# Tuning a minibinder against ribosomal protein L6

A phenylalanine on a β-strand, among polar residues and proline-containing loops, was the most distinctive feature of this site on bacterial 50S ribosomal protein L6.

Target sequence: MGKISKKPISIPKDVEIEIIDEKIKVKGLLGALDYVCPKFIKIKKDDGHLRVEIEDQNNLEEKAMQGTATRLIENMLEGVTRGFEKRLQLVGIGFNAFVPQEGSLILNIGFSHPVKFKIPSGIKAGVEKGATITIKGIDKQLVGETAARIRQLRKPDVYKGKGIKYEDEEIRKKAMKKVVAPTA

Starting minibinder, 71 residues: SEEEALAAEIFQAVTKDYRRENGKPPTADEMSALLNAGYREAGIPERNRPGYVKKFVSMHEAYLEMLAEEQ

Co-folded model of the target and the binder:
């Protein structure tokens, strides 16, 4: 018995819901998202709530998908009303980032040339004090993927922690290797 | 550092203001001149200005390349 599948989803104020066949469209102040469900999933709108129903309560795959669809719809509702944000921090002397215009991110992260990164449509990137990158959007998965792709440009090293980290990430550092003393 | 953060903020402000006023980004030479003026006015030590200018002009050149590639 899935805990999420038994609770109805509250529809926030000022959100428009349209359900046509297997497709649910969600529109709020920040934008619109849609989702196409598997045929065994029915979404019912009832007095300010949404319910995600499945055909076979004994089918484990359908129950798993019921939970996944429920979470995705909840994320869609939050995305179009509040939005999602990920924050990245540049760790290293002289590291900077810059958003010259919508859709473009330029990073100086210790390589011989600045790194160019194209921001996907639907994502708004910002930089605070040259060192904190904010990634915002209504699509939770796209926000998370974009942040991960930027972090991948230079993951924090395990010795000094230099690189791009999530703001709330704790970097596990290895002990410094012993270095033979220099002769001069 | 606070100084480096200030240098980066000046760079972003110059970029935004120039584009607003001219409808296009500055050239690399124009950016260099604008940053030197902005750093002088902000009181960034003269000894440190060339390093910041070189760094941020390099970032600006990467942006100009990106624009040329997207055309």
């Amino acid at each position: 018995m899935g805990k999420i599948s038994k609770k109805p989803i509250s529809i926030p104020k000022d959100v428009e819901i349209e359900i046509i066949d297997e497709k649910i469209k969600v529109k709020g102040l920040l934008g619109a998202l849609d989702y196409v469900c598997p045929k065994f999933i029915k979404i019912k709108k009832d007095d300010g709530h949404l319910r995600v129903e499945i055909e076979d309560q004994n089918n484990l795959e359908e129950k798993a998908m019921q939970g996944t669809a429920t979470r995705l719809i909840e994320n869609m509702l939050e995305g179009v009303t509040r939005g999602f944000e990920k924050r990245l921090q540049l760790v290293g002397i002289g590291f900077n980032a810059f958003v010259p215009q919508e859709g473009s991110l330029i990073l100086n992260i210790g390589f011989s040339h600045p790194v160019k990164f194209k921001i996907p449509s639907g994502i708004k990137a910002g930089v605070e004090k040259g060192a904190t990158i904010t990634i915002k959007g209504i699509d939770k998965q796209l926000v998370g993927e974009t942040a991960a792709r930027i972090r991948q440009l230079r993951k924090p090293d395990v010795y000094k922690g230099k690189g791009i980290k999530y703001e709330d990430e704790e970097i596990r550092k290895k002990a410094m290797k012993k270095v033979v003393a220099p002769t001069a | 550092s606070e100084e480096e953060a200030l240098a980066a903020e000046i760079f972003q402000a110059v970029t935004k203001d120039y584009r607003r006023e001219n409808g296009k980004p500055p050239t690399a030479d124009e950016m260099s001149a604008l940053l030197n003026a902005g750093y002088r006015e902000a009181g960034i030590p003269e000894r440190n200005r060339p390093g910041y200018v070189k760094k941020f002009v390099s970032m600006h050149e990467a942006y100009l390349e990106m624009l040329a590639e997207e055309q």

Plausible as they may look, all the structures and binding effects here were computed, not measured. Every substitution was in the binder, and each mutant was built on and compared with the reference, meaning the best design so far. The first reference was the starting design, which could not be placed reliably on the target.

## 1. Methionine 66 to glutamate

Introducing methionine 66 to glutamate decreased the binder's predicted affinity. Neither version docked convincingly, so contacts could not explain the cost of this charge on helix 3. The starting design remained the reference.

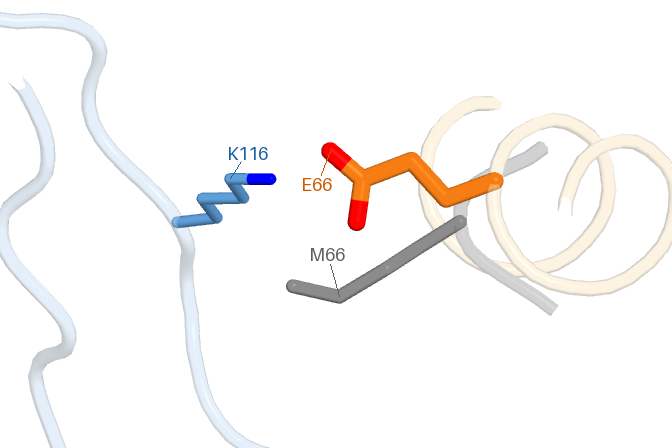
Methionine 66 to glutamate near target Lys116, with the old binder laid onto the new pose; the old side chain is gray, the new one orange and target residues blue. The close-ups each come from a single predicted structure, whose polar contacts are dashed; the discussion ignores those that don't recur across predictions.

## 2. Lysine 55 to arginine

With lysine 55 changed to arginine, binding was expected to increase. A credible pose emerged, in which Arg55 on helix 3 lay against target Gly94 and hydrogen-bonded to target Asn96. Arginine kept the positive charge, but its flat guanidinium group offered more hydrogen-bond donors, which probably suited this polar patch. This mutant became the reference.

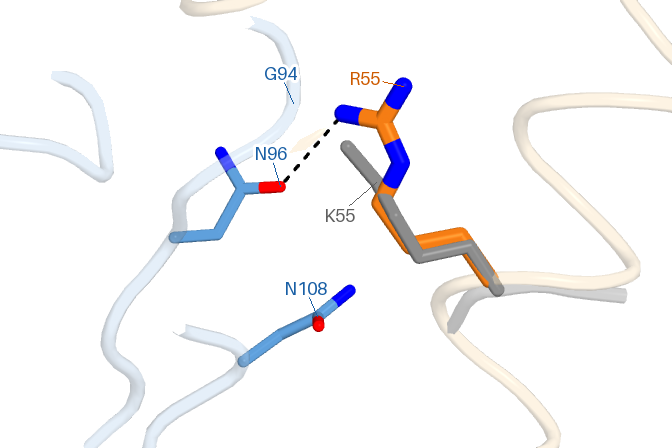
Lysine 55 to arginine, with target Gly94, Asn96 and Asn108.

## 3. Phenylalanine 11 to leucine

With phenylalanine 11 to leucine in place, predicted binding rose sharply. Both side chains reached target Phe98 from helix 1, but now the binder's Met59 contacted that ring too. The smaller leucine may have preserved the hydrophobic contact while letting helix 3 settle closer. Leu11 was carried forward.

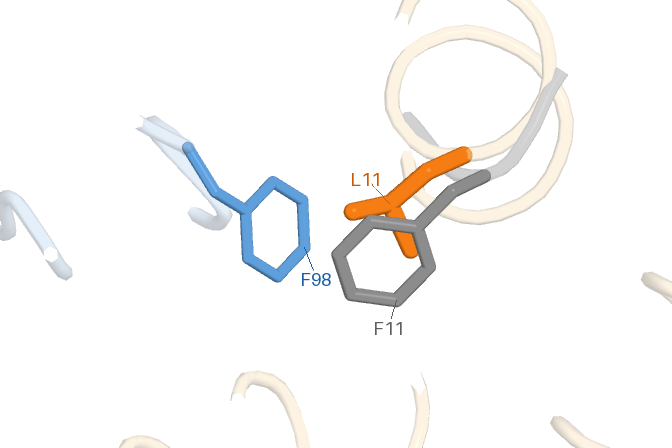
Phenylalanine 11 to leucine, with target Phe98.

## 4. Leucine 6 to glutamate

Once leucine 6 to glutamate was in the sequence, computed affinity was much lower. Leu6, on helix 1, had made no lasting target contact, yet the mutant lost its reliable pose. The interface offered no explanation, though the leucine may have supported the binder's own fold. Leu6 stayed.

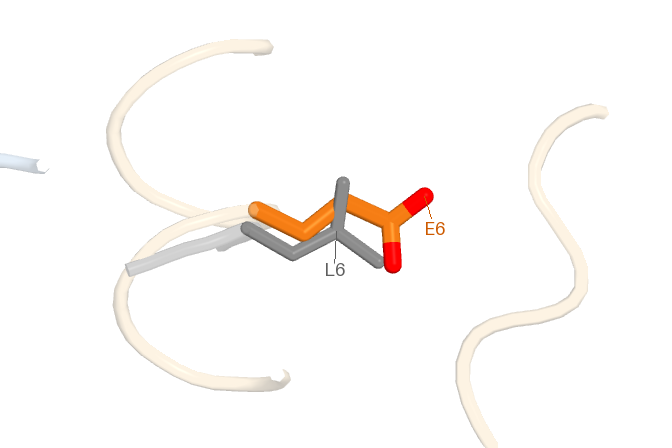
Leucine 6 to glutamate, with no target residue close enough to draw.

## 5. Threonine 15 to histidine

Threonine 15 to histidine was an affinity-reducing change in the model. On helix 1, histidine kept threonine's contacts with target Phe98 and Pro100 and added a hydrogen bond to the Pro100 backbone. Elsewhere, the binder's Ala62 reached target Ile106, but its Met59 lost Phe98. The bulkier ring perhaps shifted the fit at a cost the new bond could not repay. The reference stood.

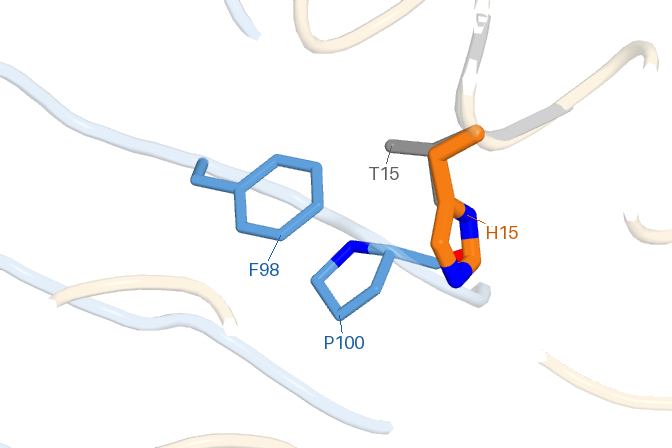
Threonine 15 to histidine, with target Phe98 and Pro100.

## 6. Glutamine 12 to isoleucine

Introducing glutamine 12 to isoleucine greatly decreased predicted affinity. Gln12, on helix 1, had rested against target Phe98 and hydrogen-bonded to the backbone of target Val99. Isoleucine's side chain could not form that bond, which may be why the docking became uncertain. Gln12 was retained.

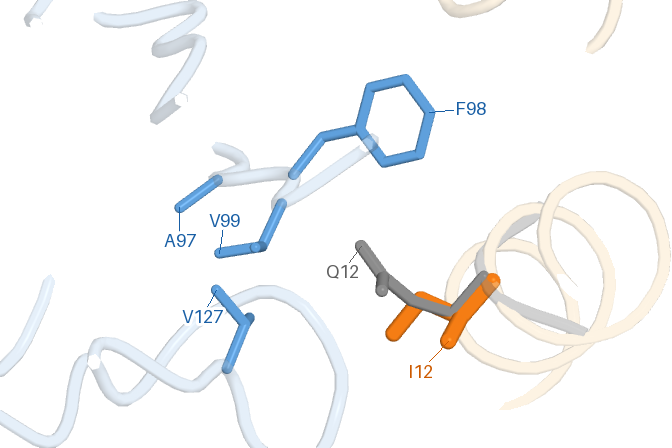
Glutamine 12 to isoleucine, laid onto the earlier pose, with target Ala97, Phe98, Val99 and Val127.

## 7. Methionine 66 to arginine

For methionine 66 to arginine, binding was expected to fall far below the reference. Met66 had lain against target Ser104, Lys116 and Lys118, whereas the mutant had no dependable pose. Repulsion from the lysines was possible, but glutamate had also done worse in the starting design. A flexible, uncharged side chain seemed the better fit, and Met66 stayed.

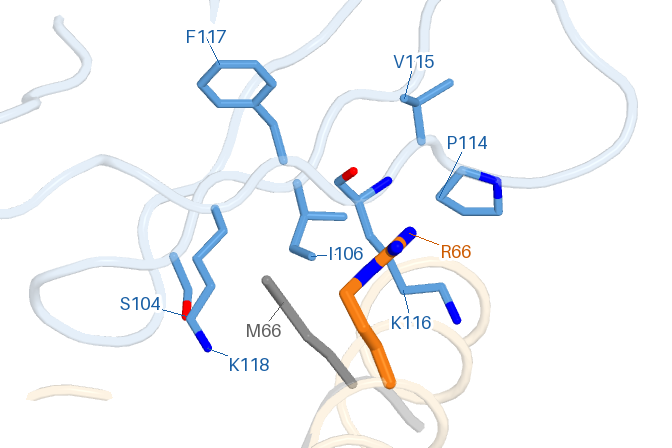
Methionine 66 to arginine, laid onto the earlier pose, with nearby target residues including Ser104, Lys116 and Lys118.

## 8. Alanine 5 to glycine, serine 32 to glutamate, tyrosine 39 to phenylalanine

With alanine 5 to glycine, serine 32 to glutamate and tyrosine 39 to phenylalanine in place, modelled binding rose substantially. On helix 1, Ala5 had leaned on target Lys129, which Gly5 only grazed. Positions 32 and 39, on helix 2, had no persistent target contact before or after. The binder's Arg55 did gain a contact with target Asn108, suggesting a subtle repositioning, but the contacts explained little and no single substitution could be credited. All three entered the reference.

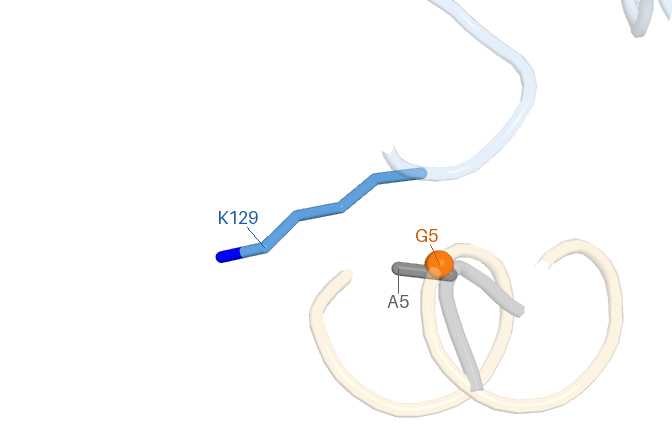
Alanine 5 to glycine, with target Lys129.

## 9. Glutamate 65 to methionine

Once glutamate 65 became methionine, predicted affinity was lower. Glu65, on helix 3, had formed a salt bridge with target Lys116, while methionine merely brushed that lysine. Losing the charge pair was the likely cost, so the reference kept Glu65.

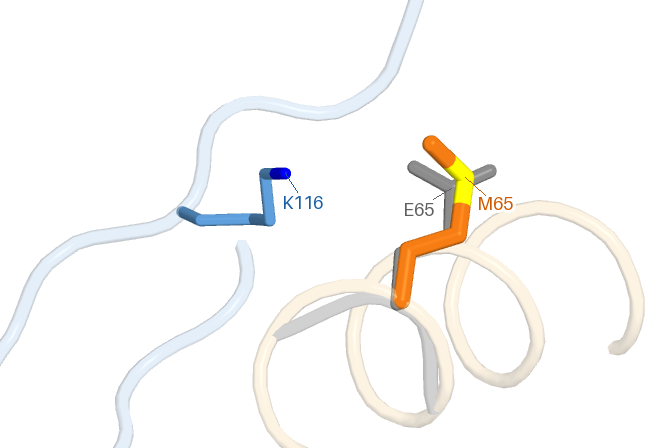
Glutamate 65 to methionine, with target Lys116.

## 10. Glutamate 69 to valine

Glutamate 69 to valine was predicted to be strongly affinity-reducing. Glu69, a turn further along helix 3, had also paired with target Lys116, and the mutant could not be placed with confidence. Valine removed the charge and is poorly suited to helices, and either could have mattered. It was discarded.

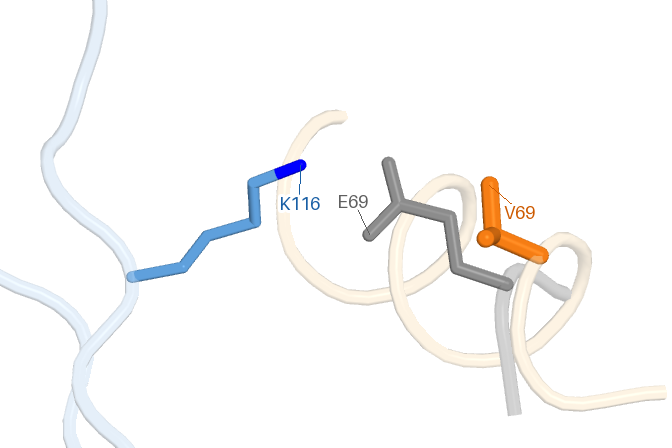
Glutamate 69 to valine, laid onto the earlier pose, with target Lys116.

## 11. Leucine 11 to glutamate, phenylalanine 56 to histidine, leucine 67 to phenylalanine

Introducing leucine 11 to glutamate, phenylalanine 56 to histidine and leucine 67 to phenylalanine markedly decreased computed affinity. Leu11 had contacted target Phe98; on helix 3, Phe56 had met target Asn96 and Leu67 had skimmed target Gln101. No trustworthy pose remained. A charge against the Phe98 ring was a plausible culprit, but the effects could not be separated. None was kept.

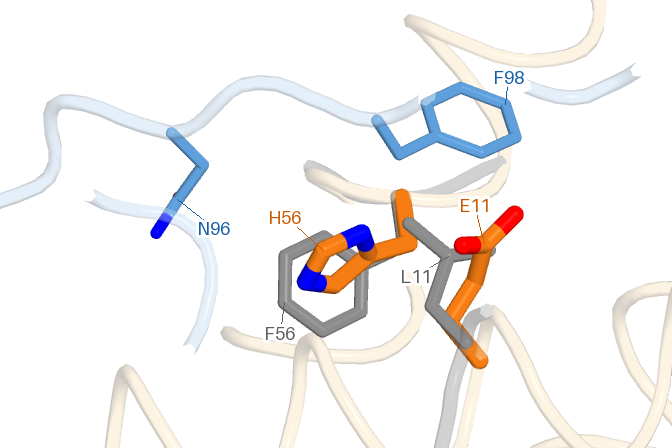
Leucine 11 to glutamate and phenylalanine 56 to histidine, laid onto the earlier pose, with target Asn96 and Phe98.

## 12. Threonine 15 to phenylalanine

For threonine 15 to phenylalanine, binding was expected to decrease relative to the reference. The ring still touched target Phe98 and Pro100, as threonine had, but the binder's Gln12 no longer nestled against target Val99. As with histidine, a larger residue came with a lost contact elsewhere, suggesting limited room. Thr15 stayed.

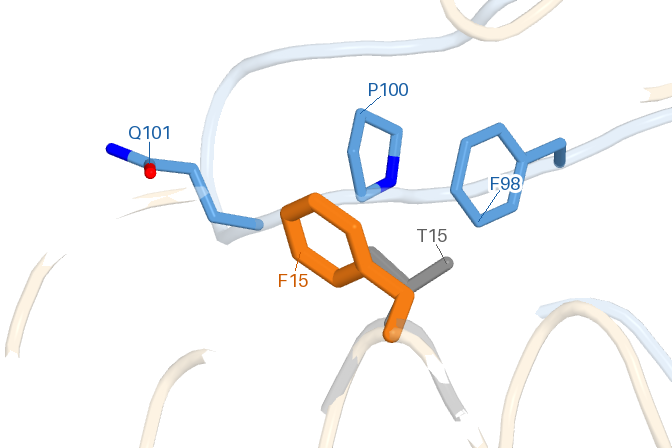
Threonine 15 to phenylalanine, with target Phe98, Pro100 and Gln101.

## 13. Tyrosine 63 to asparagine

With tyrosine 63 to asparagine in place, predicted binding fell steeply. From helix 3, Tyr63 had covered target Pro100, Gln101, Ser104 and Ile106 and hydrogen-bonded to Gln101. Asparagine was probably too short to span that patch, and the pose became unreliable. The reference was unchanged.

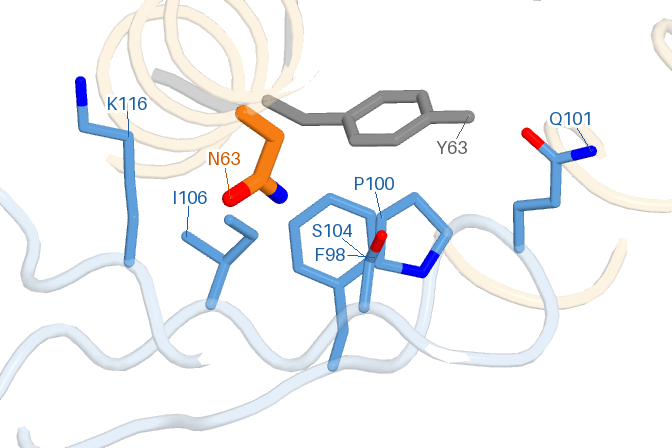
Tyrosine 63 to asparagine, laid onto the earlier pose, with nearby target residues including Pro100, Gln101, Ser104 and Ile106.

## 14. Arginine 55 to glutamate

Once arginine 55 was swapped for glutamate, modelled affinity was far lower. Arginine had contacted target Gly94 and Asn108 and hydrogen-bonded to Asn96; glutamate managed only a hydrogen bond to Asn108. Helix 1 loosened too: Glu4 lost its bond to target Asn96, and Glu9 and Gln12 lost their packing against target Lys129 and Val99, respectively. Since lysine had also been inferior, arginine's shape and hydrogen bonding seemed to matter beyond charge alone. Arg55 stayed.

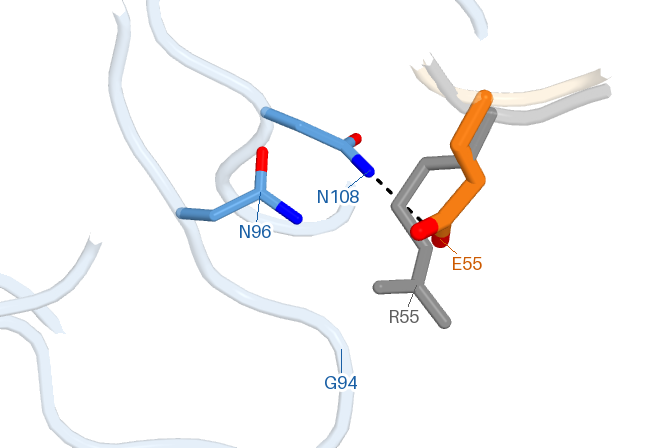
Arginine 55 to glutamate, with target Gly94, Asn96 and Asn108.

## 15. Arginine 19 to glutamate

Arginine 19 to glutamate was a heavily affinity-reducing change by prediction. Arg19, on helix 1, had lain along target Gln101, and the mutant had no well-defined placement. Shorter reach or added charge on an already acidic binder may have contributed, though that contact hardly explained so large a drop. Arg19 was retained.

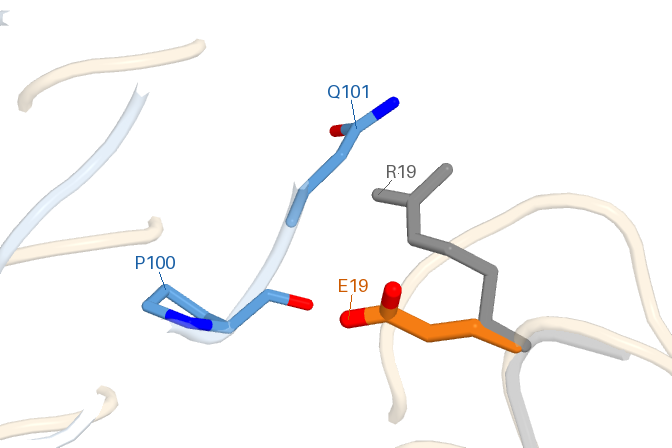
Arginine 19 to glutamate, laid onto the earlier pose, with target Pro100 and Gln101.

## 16. Alanine 62 to leucine, tyrosine 63 to phenylalanine, glutamate 69 to alanine

Introducing alanine 62 to leucine, tyrosine 63 to phenylalanine and glutamate 69 to alanine severely decreased predicted affinity. These helix 3 substitutions added bulk where Ala62 had met target Pro114 and Lys116, removed the hydroxyl available to bond with target Gln101, and deleted a salt-bridge partner of Lys116. Any of them might have caused the loss of a credible pose. The reference stood.

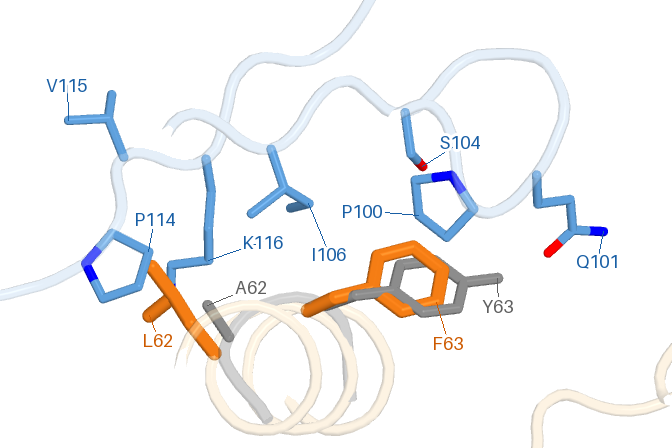
Tyrosine 63 to phenylalanine and alanine 62 to leucine, laid onto the earlier pose, with target residues including Gln101, Ile106, Pro114 and Lys116.

## What this target wanted from a binder

The best design was mutant 8, which carried Gly5, Leu11, Glu32, Phe39 and Arg55. Its predicted binding was far better than the starting design's, and its interface was modelled with confidence.

Final sequence: SEEEGLAAEILQAVTKDYRRENGKPPTADEMEALLNAGFREAGIPERNRPGYVKRFVSMHEAYLEMLAEEQ

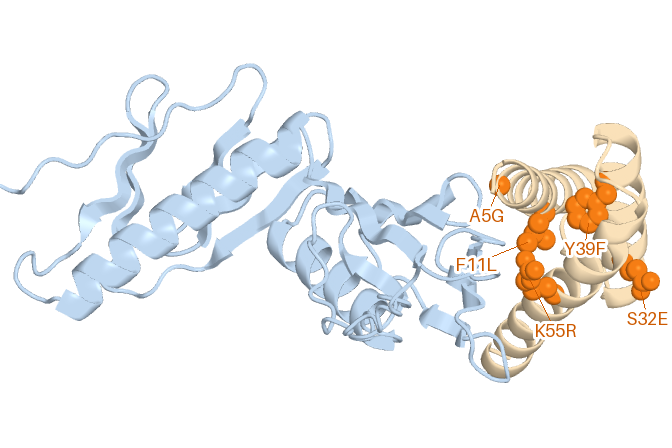
The final complex, with the target pale blue, the binder pale orange and side chains that differ from the start as orange spheres.

Helices 1 and 3 carried the interface. Around target Phe98, the predictions favored modestly sized binder residues, Leu11 and Thr15, alongside Met59. That methionine was never varied, but it stretched across the target from Asn96 and Phe98 to Ile106 and Pro114.

At the polar positions, they favored binder side chains with reach and hydrogen-bonding groups: Arg55 at target Asn96, Gln12 at the target's Val99 backbone, and Tyr63 and Arg19 at target Gln101. Near the target's lysines, they favored an uncharged Met66 flanked by acids, with Glu65 and Glu69 pairing with Lys116 and the untested Glu70 with Lys118.

The predictions argued against rings at binder positions 11 and 15, either charge at 66, glutamate at 6, 19 or 55, a short side chain at 63, and trading the polar contacts at 12, 65 or 69 for hydrophobic ones.